# Fitting a minibinder to a bacterial cyclase

A surface that mixes methionines and valines with charged side chains poses a double problem. A binder must cover the nonpolar groups while leaving each charge and exposed backbone group a partner, either in protein or in water. The target here, a bacterial cyclase, presented such a surface across helices, loops and a strand.

Target sequence: MATLIVFHDVEDGEHWAKAWKQGPGSRHELFAQIGVTARTFKNPEHPNSVGLILEVPDMERFQSFMATDEVRQAMVEDRLKVETMRMLGEFTP

Starting minibinder, 89 residues: SFLNYFKFDGAMPQGKFKTPGEKKKAAKVFSELKKKQANIFKKLAKYFDAKDKYKKNGFLPEEKKKLKEMKKEINKLEAEADKMVKKAM

Folding the sequences together gives this model.
């Protein structure tokens, strides 16, 4: 089990938020296919700056999943500015 | 691949200090990688748009050929990005 922090800009924060609403076809359901759960975050001062905390049971399975057309199409549909993406792993100082 | 972007961005521990010259080189490679990933995703957007259009047409032979060519270009760019990360690591 790994905890990841992911944040990035999008073209339209409201559009991104709609994709993450709980329910059928949500991004929560997309990632649930590989046991990943997500908490959603936004910067209220910069509504196109968004983020996630991910709980990842299997890092190899997650990495393979992120390379699929299914996920890459979701990132295109959600209008991620992929060049702005940052990721942080959990560590014990 | 997206995996290599993770490793290079420092989402995983790397555990070392860099000299000023090493920091400058790493920042340059990271900047170029970000540009390449942005370009790859622009081409992915075009690929998925074409795929949706061609699906409505029933995937004619010339349309299937075009999708294959677009995907081949995207895969080549991904391979170039992977080489760039490996060389910098």
């Amino acid at each position: 089990m790994a905890t990841l922090i992911v944040f990035h800009d999008v073209e339209d924060g409201e559009h991104w938020a709609k994709a993450w609403k709980q329910g059928p076809g949500s991004r929560h359901e997309l990632f649930a296919q590989i046991g990943v759960t997500a908490r959603t975050f936004k910067n209220p001062e910069h509504p196109n700056s968004v983020g996630l905390i991910l709980e990842v049971p299997d890092m190899e399975r997650f990495q393979s999943f992120m390379a699929t057309d299914e996920v890459r199409q979701a990132m295109v549909e959600d209008r991620l500015k992929v060049e702005t993406m940052r990721m942080l792993g959990e560590f014990t100082p | 691949s997206f995996l290599n972007y993770f490793k290079f961005d420092g989402a995983m521990p790397q555990g070392k200090f860099k000299t000023p010259g090493e920091k400058k080189k790493a920042a340059k490679v990271f900047s170029e990688l970000k540009k390449k990933q942005a370009n790859i995703f622009k081409k992915l957007a075009k690929y998925f748009d074409a795929k949706d259009k061609y699906k409505k047409n029933g995937f004619l032979p010339e349309e299937k050929k075009k999708l294959k060519e677009m995907k081949k270009e995207i895969n080549k760019l991904e391979a170039e990005a992977d080489k760039m990360v490996k060389k910098a690591m």

All structures and binding outcomes described here were computed, not measured. A script chose each trial's mutations and applied them to the running best, initially the starting design. Mutated residues always belong to the binder.

## Trial 1

The first trial combined p.Asp9Trp, p.Ala11Tyr and p.Phe48Leu. In helix 1, Asp9 grazed target Arg86 and Ala11 had no regular partner. In helix 2, Phe48 covered target Asp69, Arg72, Gln73 and Val76.

Predicted binding deteriorated sharply versus the running best, and no reliable pose emerged. A smaller residue 48 or a bulkier helix 1 could have been responsible.

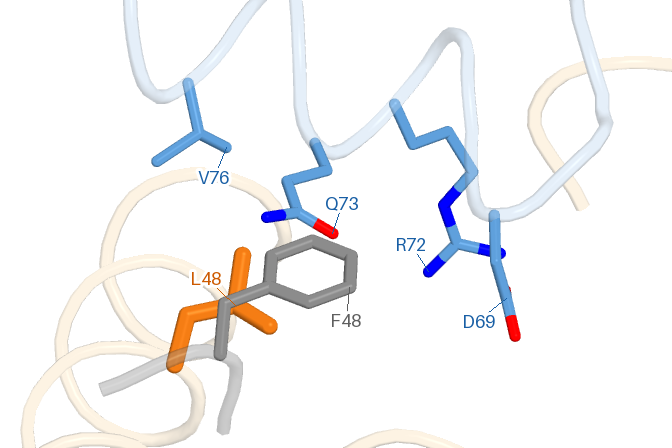
The p.Phe48Leu mutation, with the old side chain gray, the new one orange, and target Asp69, Arg72, Gln73 and Val76 blue. Only one of the repeated predictions is pictured each time, with dashes for its possible hydrogen bonds; the text follows the consensus of the predictions, so the two can differ.

## Trial 2

The single mutation p.Leu3Thr replaced a helix 1 leucine that rested against target Gln63.

Against the target, the variant was predicted to perform far worse than the running best. Thr3 made no lasting contact, the pose shifted, and binder Phe2 and Phe41 left target Met85 and Arg72, respectively. Leucine's size and shape probably helped seat the helix.

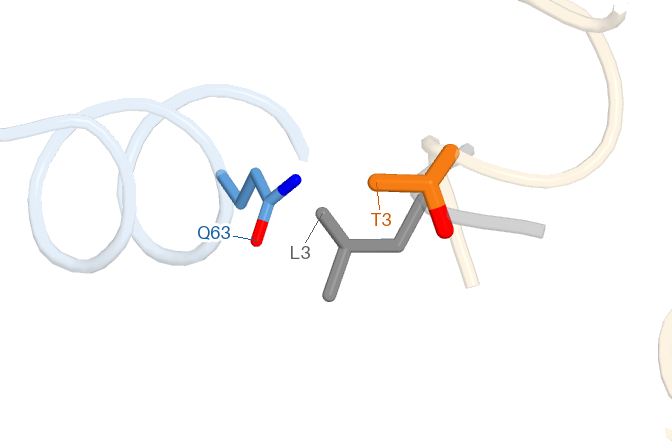
The p.Leu3Thr mutation beside target Gln63.

## Trial 3

This trial introduced p.Phe2Asn, p.Leu3Phe, p.Phe30Trp and p.Ala45Thr. Phe2 lay against target Met66, Met75 and Met85, and Leu3 against target Gln63. In helix 2, Phe30 and Ala45 brushed target Arg86 and Val76, respectively.

The substitutions reduced predicted affinity. In a shifted pose, Phe3 reached target Met59, Phe62, Gln63 and Met87, and Thr45 met target Val76, but Asn2 left the methionines and Trp30 had no partner. The new packing apparently did not repay the loss of nonpolar cover.

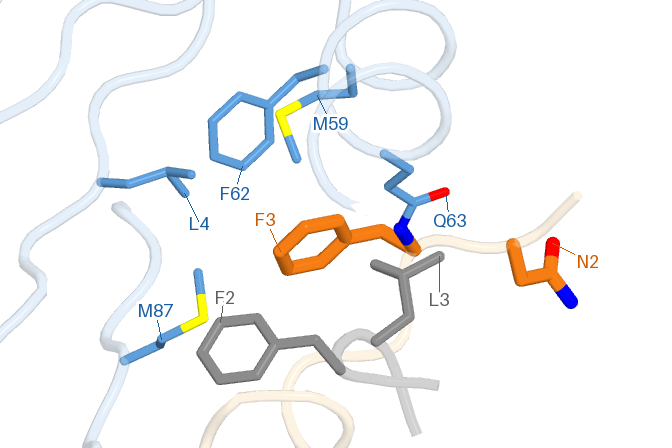
The p.Leu3Phe and p.Phe2Asn mutations near target Met59, Phe62, Gln63 and Met87, with the old binder superimposed on the new pose.

## Trial 4

Next came p.Phe2Trp, p.Ala11Met, p.Lys34Glu and p.Leu44Phe. Phe2 occupied the target's methionine patch, and Ala11 was free. In helix 2, Lys34 touched target Glu83 near the like-charged Arg86, and Leu44 touched target Arg72.

Modelled binding fell below that of the running best. Glu34 formed a salt bridge with target Arg86, Trp2 exchanged target Met75 for Met87, Phe44 kept its partner, and Met11 found none. The larger rings may have fitted poorly enough to outweigh the charge pairing.

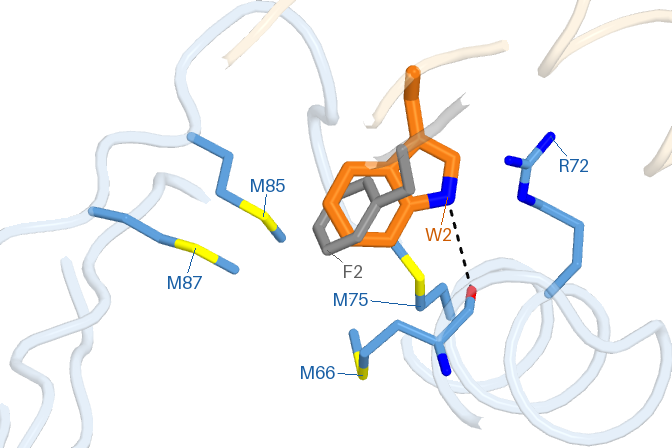
The p.Phe2Trp mutation among target Met66, Arg72, Met75, Met85 and Met87.

## Trial 5

The mutations were p.Phe6Val, p.Ala11Leu, p.Met12Tyr and p.Glu78Trp. Phe6 contacted target Met87, Ala11 and Met12 lacked stable partners, and Glu78 in helix 3 formed a salt bridge with target Arg72.

The variant performed far worse than the running best in the prediction and could not be placed reliably. Reduced packing at position 6 and the missing charge at 78 were both plausible causes.

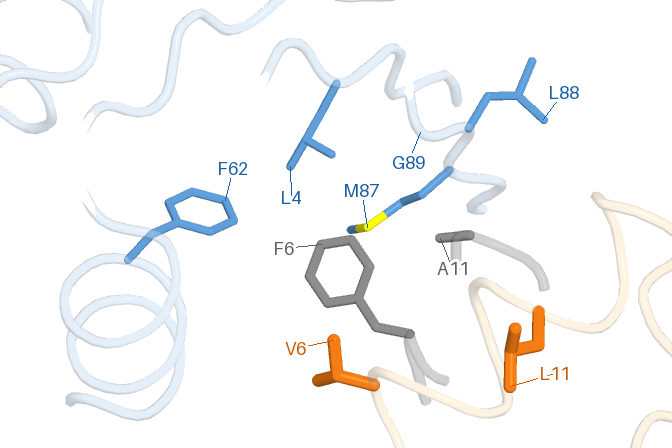
The p.Phe6Val and p.Ala11Leu mutations near target Leu4, Phe62, Met87 and Leu88, with the variant superimposed on the earlier pose.

## Trial 6

Alone, p.Asp9Tyr replaced the aspartate that lightly touched target Arg86.

The substitution greatly reduced predicted affinity and left the pose uncertain. Together with the tryptophan variant in trial 1, this suggested that a small acid suited the arginine's surroundings better than a large ring.

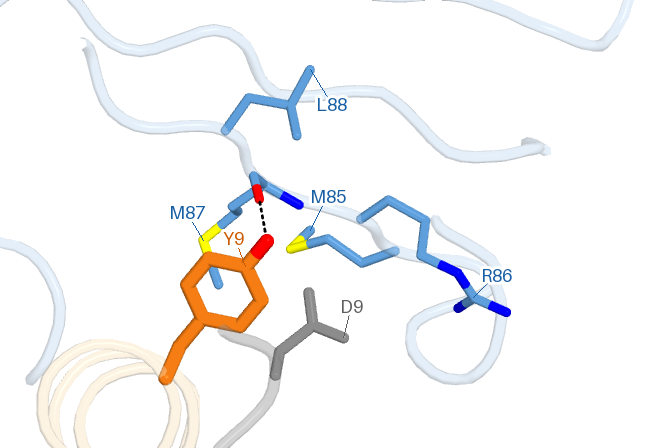
The p.Asp9Tyr mutation beside target Met85, Arg86, Met87 and Leu88.

## Trial 7

This trial joined p.Phe2Leu, p.Tyr5Arg, p.Phe41Ser and p.Asp49Ala. Phe2 sat on the methionine patch, and Tyr5 hydrogen-bonded to the backbone of target Met85. Phe41 in helix 2 covered target Arg72, Met75, Val76 and Val82, while Asp49 was free.

Computed binding deteriorated steeply, with no dependable pose. Because several interface residues changed together, the loss could not be assigned to any one.

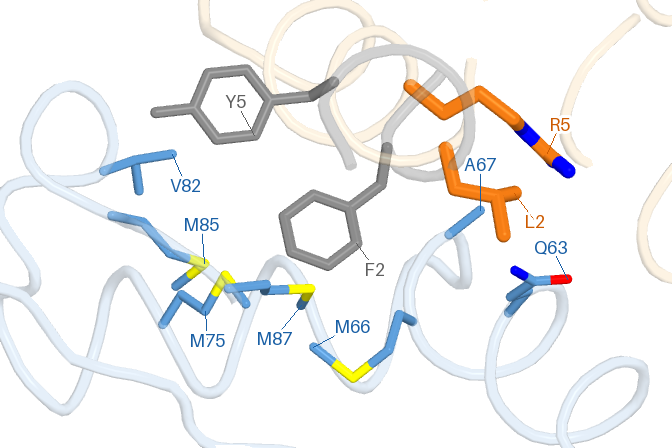
The p.Phe2Leu and p.Tyr5Arg mutations near target Met66, Met75, Val82 and Met85.

## Trial 8

The mutation p.Ala38Arg lengthened a helix 2 side chain that abutted target Glu83.

Against the target, the variant was predicted to perform about on par with the running best, which remained the starting design. Arg38 added a salt bridge to target Glu83, while binder Phe41 lost contact with target Arg72. Exposed ion pairs often barely repay the cost of displacing water, which may have applied here.

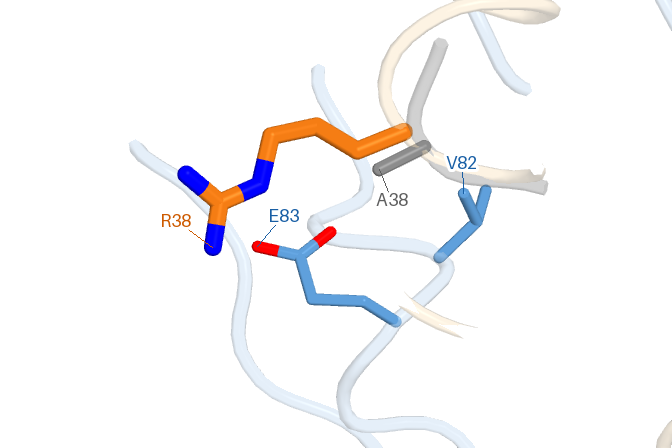
The p.Ala38Arg mutation beside target Val82 and Glu83.

## Trial 9

The mutation p.Gly10Met added a side chain where helix 1 had made no consistent target contact.

The substitution enhanced predicted affinity, and the variant became the running best. Met10 reached target Leu4 and Met87. Its flexible side chain probably buried more nonpolar surface, and replacing glycine may also have steadied the helix.

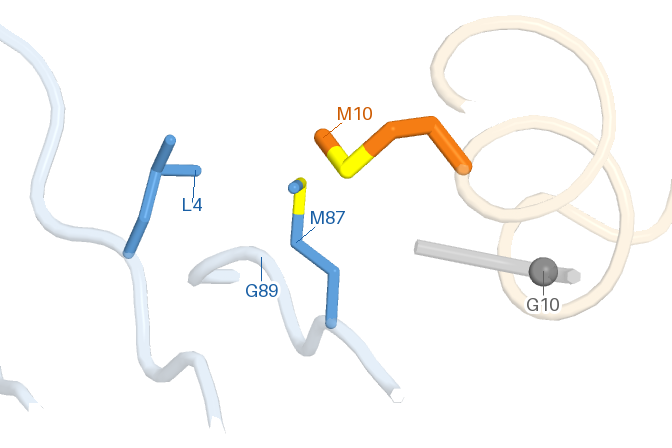
The p.Gly10Met mutation near target Leu4, Met87 and Gly89.

## Trial 10

The Met10 design received p.Pro13Asn, p.Gln37Glu, p.Phe41Asn and p.Asp52Glu. Pro13 and Asp52 had no regular partners, Gln37 grazed target Val82, and Phe41 covered target Arg72, Met75, Val76 and Val82.

Predicted binding improved over the running best, and all four mutations were carried forward. Asn13 hydrogen-bonded to target Arg86 and the Met87 backbone. Asn41 retained only target Val82, Glu37 skimmed target Arg72 and Val82, and Glu52 stayed free. New bonds to the strand may have outweighed the lost aromatic packing, although no mutation was tested alone.

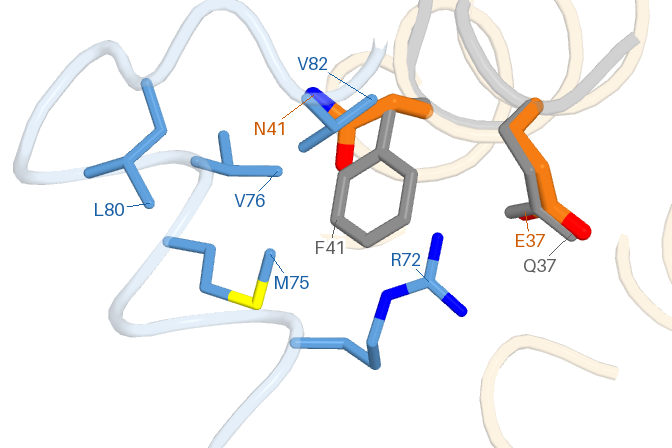
The p.Phe41Asn and p.Gln37Glu mutations near target Arg72, Met75, Val76 and Val82.

## Trial 11

This trial combined p.Phe6Tyr, p.Asp9Tyr, p.Met10Gln and p.Asn41Ser. Phe6 and Met10 touched target Met87, and Asn41 touched target Val82. Asp9 by now formed a salt bridge with target Arg86 and a hydrogen bond to the Met87 backbone.

The variant was predicted to perform far worse than the running best. Both tyrosines lay against the strand, but the polar bonds of binder positions 9 and 13 vanished, Gln10 disengaged, and Ser41 made only glancing contacts. Packing apparently could not replace the polar network.

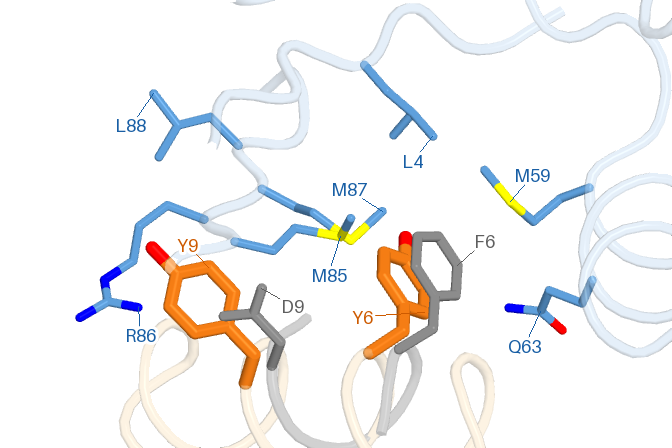
The p.Phe6Tyr and p.Asp9Tyr mutations near target Met85, Arg86, Met87 and Leu88.

## Trial 12

The mutations were p.Asp9Tyr, p.Asn13Leu, p.Lys34Tyr and p.Glu37Asp. Asp9 and Asn13 both bonded to target Arg86 and the Met87 backbone. Lys34 touched target Glu83, and Glu37 skimmed target Arg72 and Val82.

The substitutions severely reduced computed affinity, and no trustworthy pose was found. Losing both polar partners of the strand was a likely cause, especially as p.Asp9Tyr had been damaging alone.

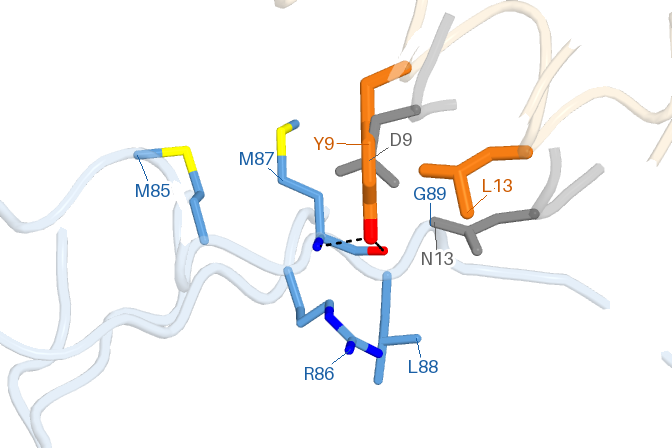
The p.Asp9Tyr and p.Asn13Leu mutations beside target Arg86, Met87 and Leu88.

## Trial 13

Here p.Lys7Met accompanied p.Lys34Gln and p.Asn75Asp. Lys7 brushed target Gln63, Lys34 rested on target Glu83, and Asn75 in helix 3 was free.

Predicted binding held roughly steady, and the running best was retained. Gln34 hydrogen-bonded to the backbone of target Glu83, while Met7 and Asp75 added no contacts. Helix 1 gained contacts with target Ala67 and Val82, but binder Phe48 lost target Asp69 and Arg72, so gains and losses may have cancelled.

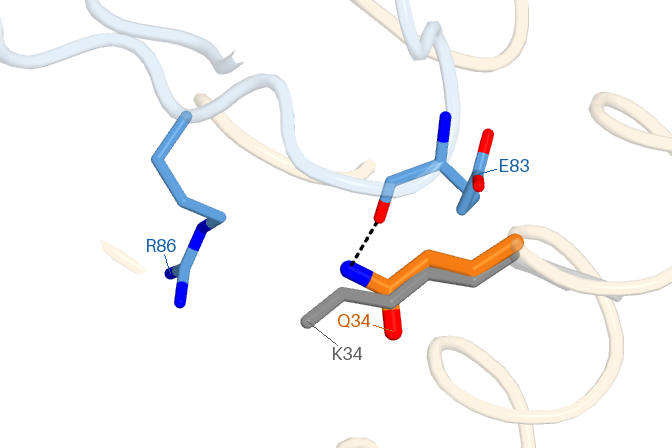
The p.Lys34Gln mutation beside target Glu83 and Arg86.

## Trial 14

This trial introduced p.Leu3Tyr, p.Asn13His, p.Phe30Asn and p.Ala38Leu. Leu3, Phe30 and Ala38 touched target Gln63, Arg86 and Glu83, respectively, and Asn13 bonded to target Arg86 and Met87.

Against the target, the modelled variant performed worse than the running best. Tyr3 added target Met59 and Phe62, His13 kept target Arg86, Leu38 kept its partner, and Asn30 disengaged. Binder positions 5, 9 and 13 all lost hydrogen bonds to the target backbone, which probably cost more than the extra packing supplied.

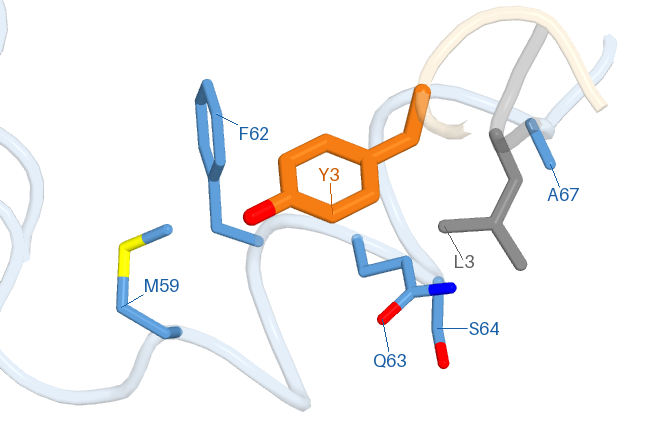
The p.Leu3Tyr mutation near target Met59, Phe62 and Gln63.

## Trial 15

Helix 1 received p.Leu3Tyr, p.Tyr5His and p.Phe6Asp. The old residues contacted, in order, target Gln63, the Met85 backbone and Met87.

The substitutions reduced expected affinity. Tyr3 only grazed target Met66, His5 lacked the backbone hydrogen bond, and Asp6 lay against target Met85 and Met87. Histidine may have been too short, and a charge among methionines was probably unfavorable.

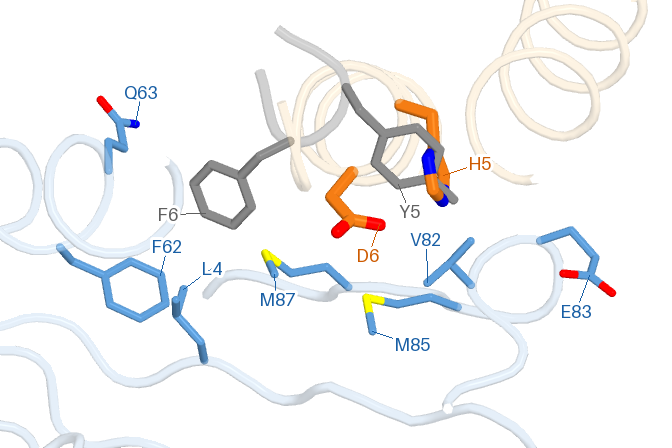
The p.Phe6Asp and p.Tyr5His mutations near target Val82, Glu83, Met85 and Met87.

## Trial 16

The mutations were p.Phe2Tyr, p.Tyr5Asn and p.Ile40Gln. Phe2 now touched target Arg72, Met75 and Met85, Tyr5 bonded to the target Met85 backbone, and Ile40 brushed target Arg72.

Predicted binding deteriorated versus the running best. Tyr2 settled against target Met66, Met75 and Val82, Asn5 lost contact, and Gln40 remained peripheral. As with histidine, a shorter residue 5 seemed unable to reach the backbone.

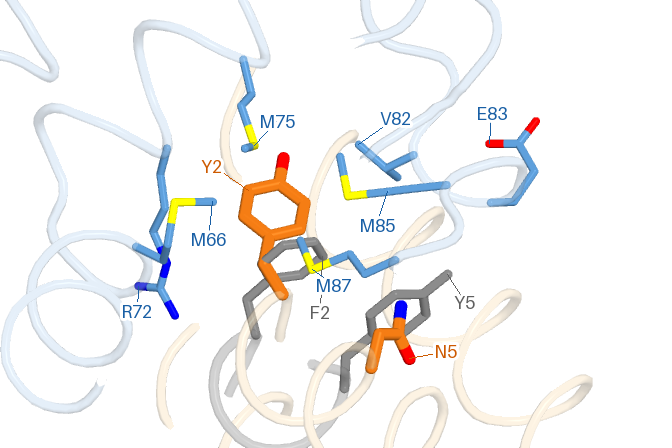
The p.Phe2Tyr and p.Tyr5Asn mutations near target Met66, Met75, Val82 and Met85.

## Trial 17

Tested alone, p.Lys7Met replaced the helix 1 lysine that brushed target Gln63.

The variant was predicted to perform worse than the running best. Met7 made the same faint contact, so the contacts did not explain the result.

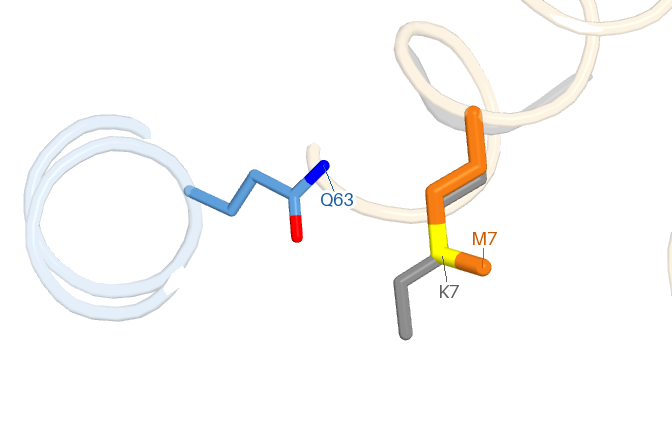
The p.Lys7Met mutation beside target Gln63.

## Trial 18

This trial combined p.Phe2Leu, p.Phe6Leu and p.Lys34Gln. Phe2 contacted target Arg72, Met75 and Met85, Phe6 target Met87, and Lys34 target Glu83.

The substitutions enhanced predicted affinity and were kept. Leu2 preserved its partners, while Leu6 spanned target Met85, Arg86 and Met87. Binder Gln34 and Tyr5 gained hydrogen bonds to the target Glu83 backbone, and binder Asn41 gained one to target Arg72, although binder Asn13 lost its backbone bond. The smaller leucines may have allowed a closer fit, but the individual contributions were not separated.

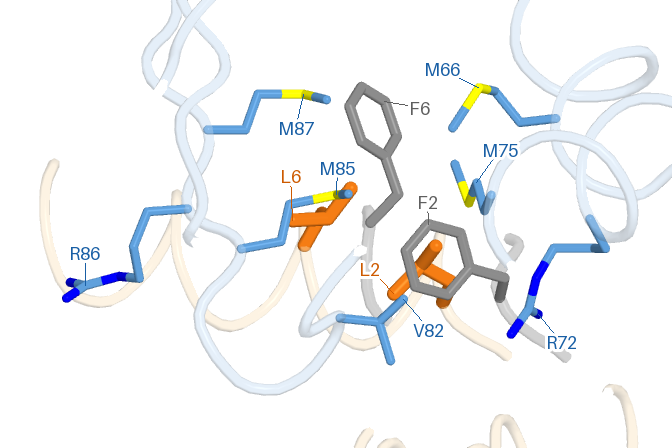
The p.Phe2Leu and p.Phe6Leu mutations near target Arg72, Met75, Met85, Arg86 and Met87.

## What the target asked of a binder

The best design came from trial 18 and was predicted to bind far better than the start, with a confidently modelled interface. It carried p.Phe2Leu, p.Phe6Leu, p.Gly10Met, p.Pro13Asn, p.Lys34Gln, p.Gln37Glu, p.Phe41Asn and p.Asp52Glu.

Final sequence: SLLNYLKFDMAMNQGKFKTPGEKKKAAKVFSELQKKEANINKKLAKYFDAKEKYKKNGFLPEEKKKLKEMKKEINKLEAEADKMVKKAM

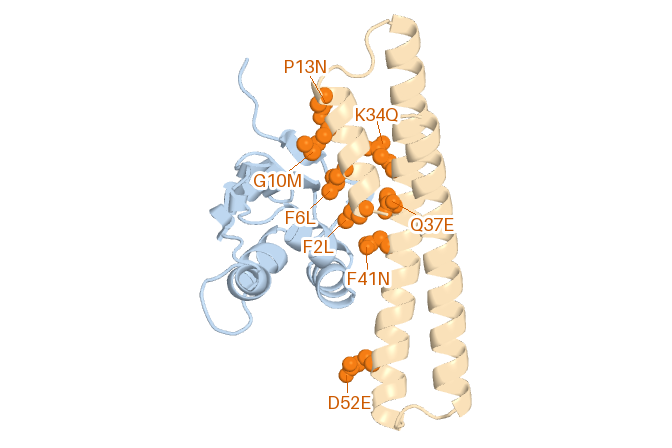
The final complex, with the target pale blue, the binder pale orange, and side chains that differ from the start as orange spheres.

In helix 1, the predictions favored medium-sized nonpolar side chains: Leu2, Leu6 and Met10 over the target's methionines, and Leu3 against target Gln63. They also favored polar partners for the adjoining groups, with binder Tyr5 reaching the backbone of target Glu83 and Met85, and binder Asp9 pairing with target Arg86 and the Met87 backbone.

Hydrogen-bonding amides at binder positions 13, 34 and 41 were favored as parts of combinations. Binder Phe30, Ala38, Leu44, Ala45 and Phe48 supplied packing from helix 2, while Lys71 and Glu78 in helix 3 complemented the charges of target Asp69 and Arg72.

The predictions most clearly disfavored an aromatic ring at binder position 9, threonine at 3 and, less severely, methionine at 7. On the weaker evidence of combined mutations, they also argued against replacing Tyr5 or placing polar side chains at positions 2, 6 and 10.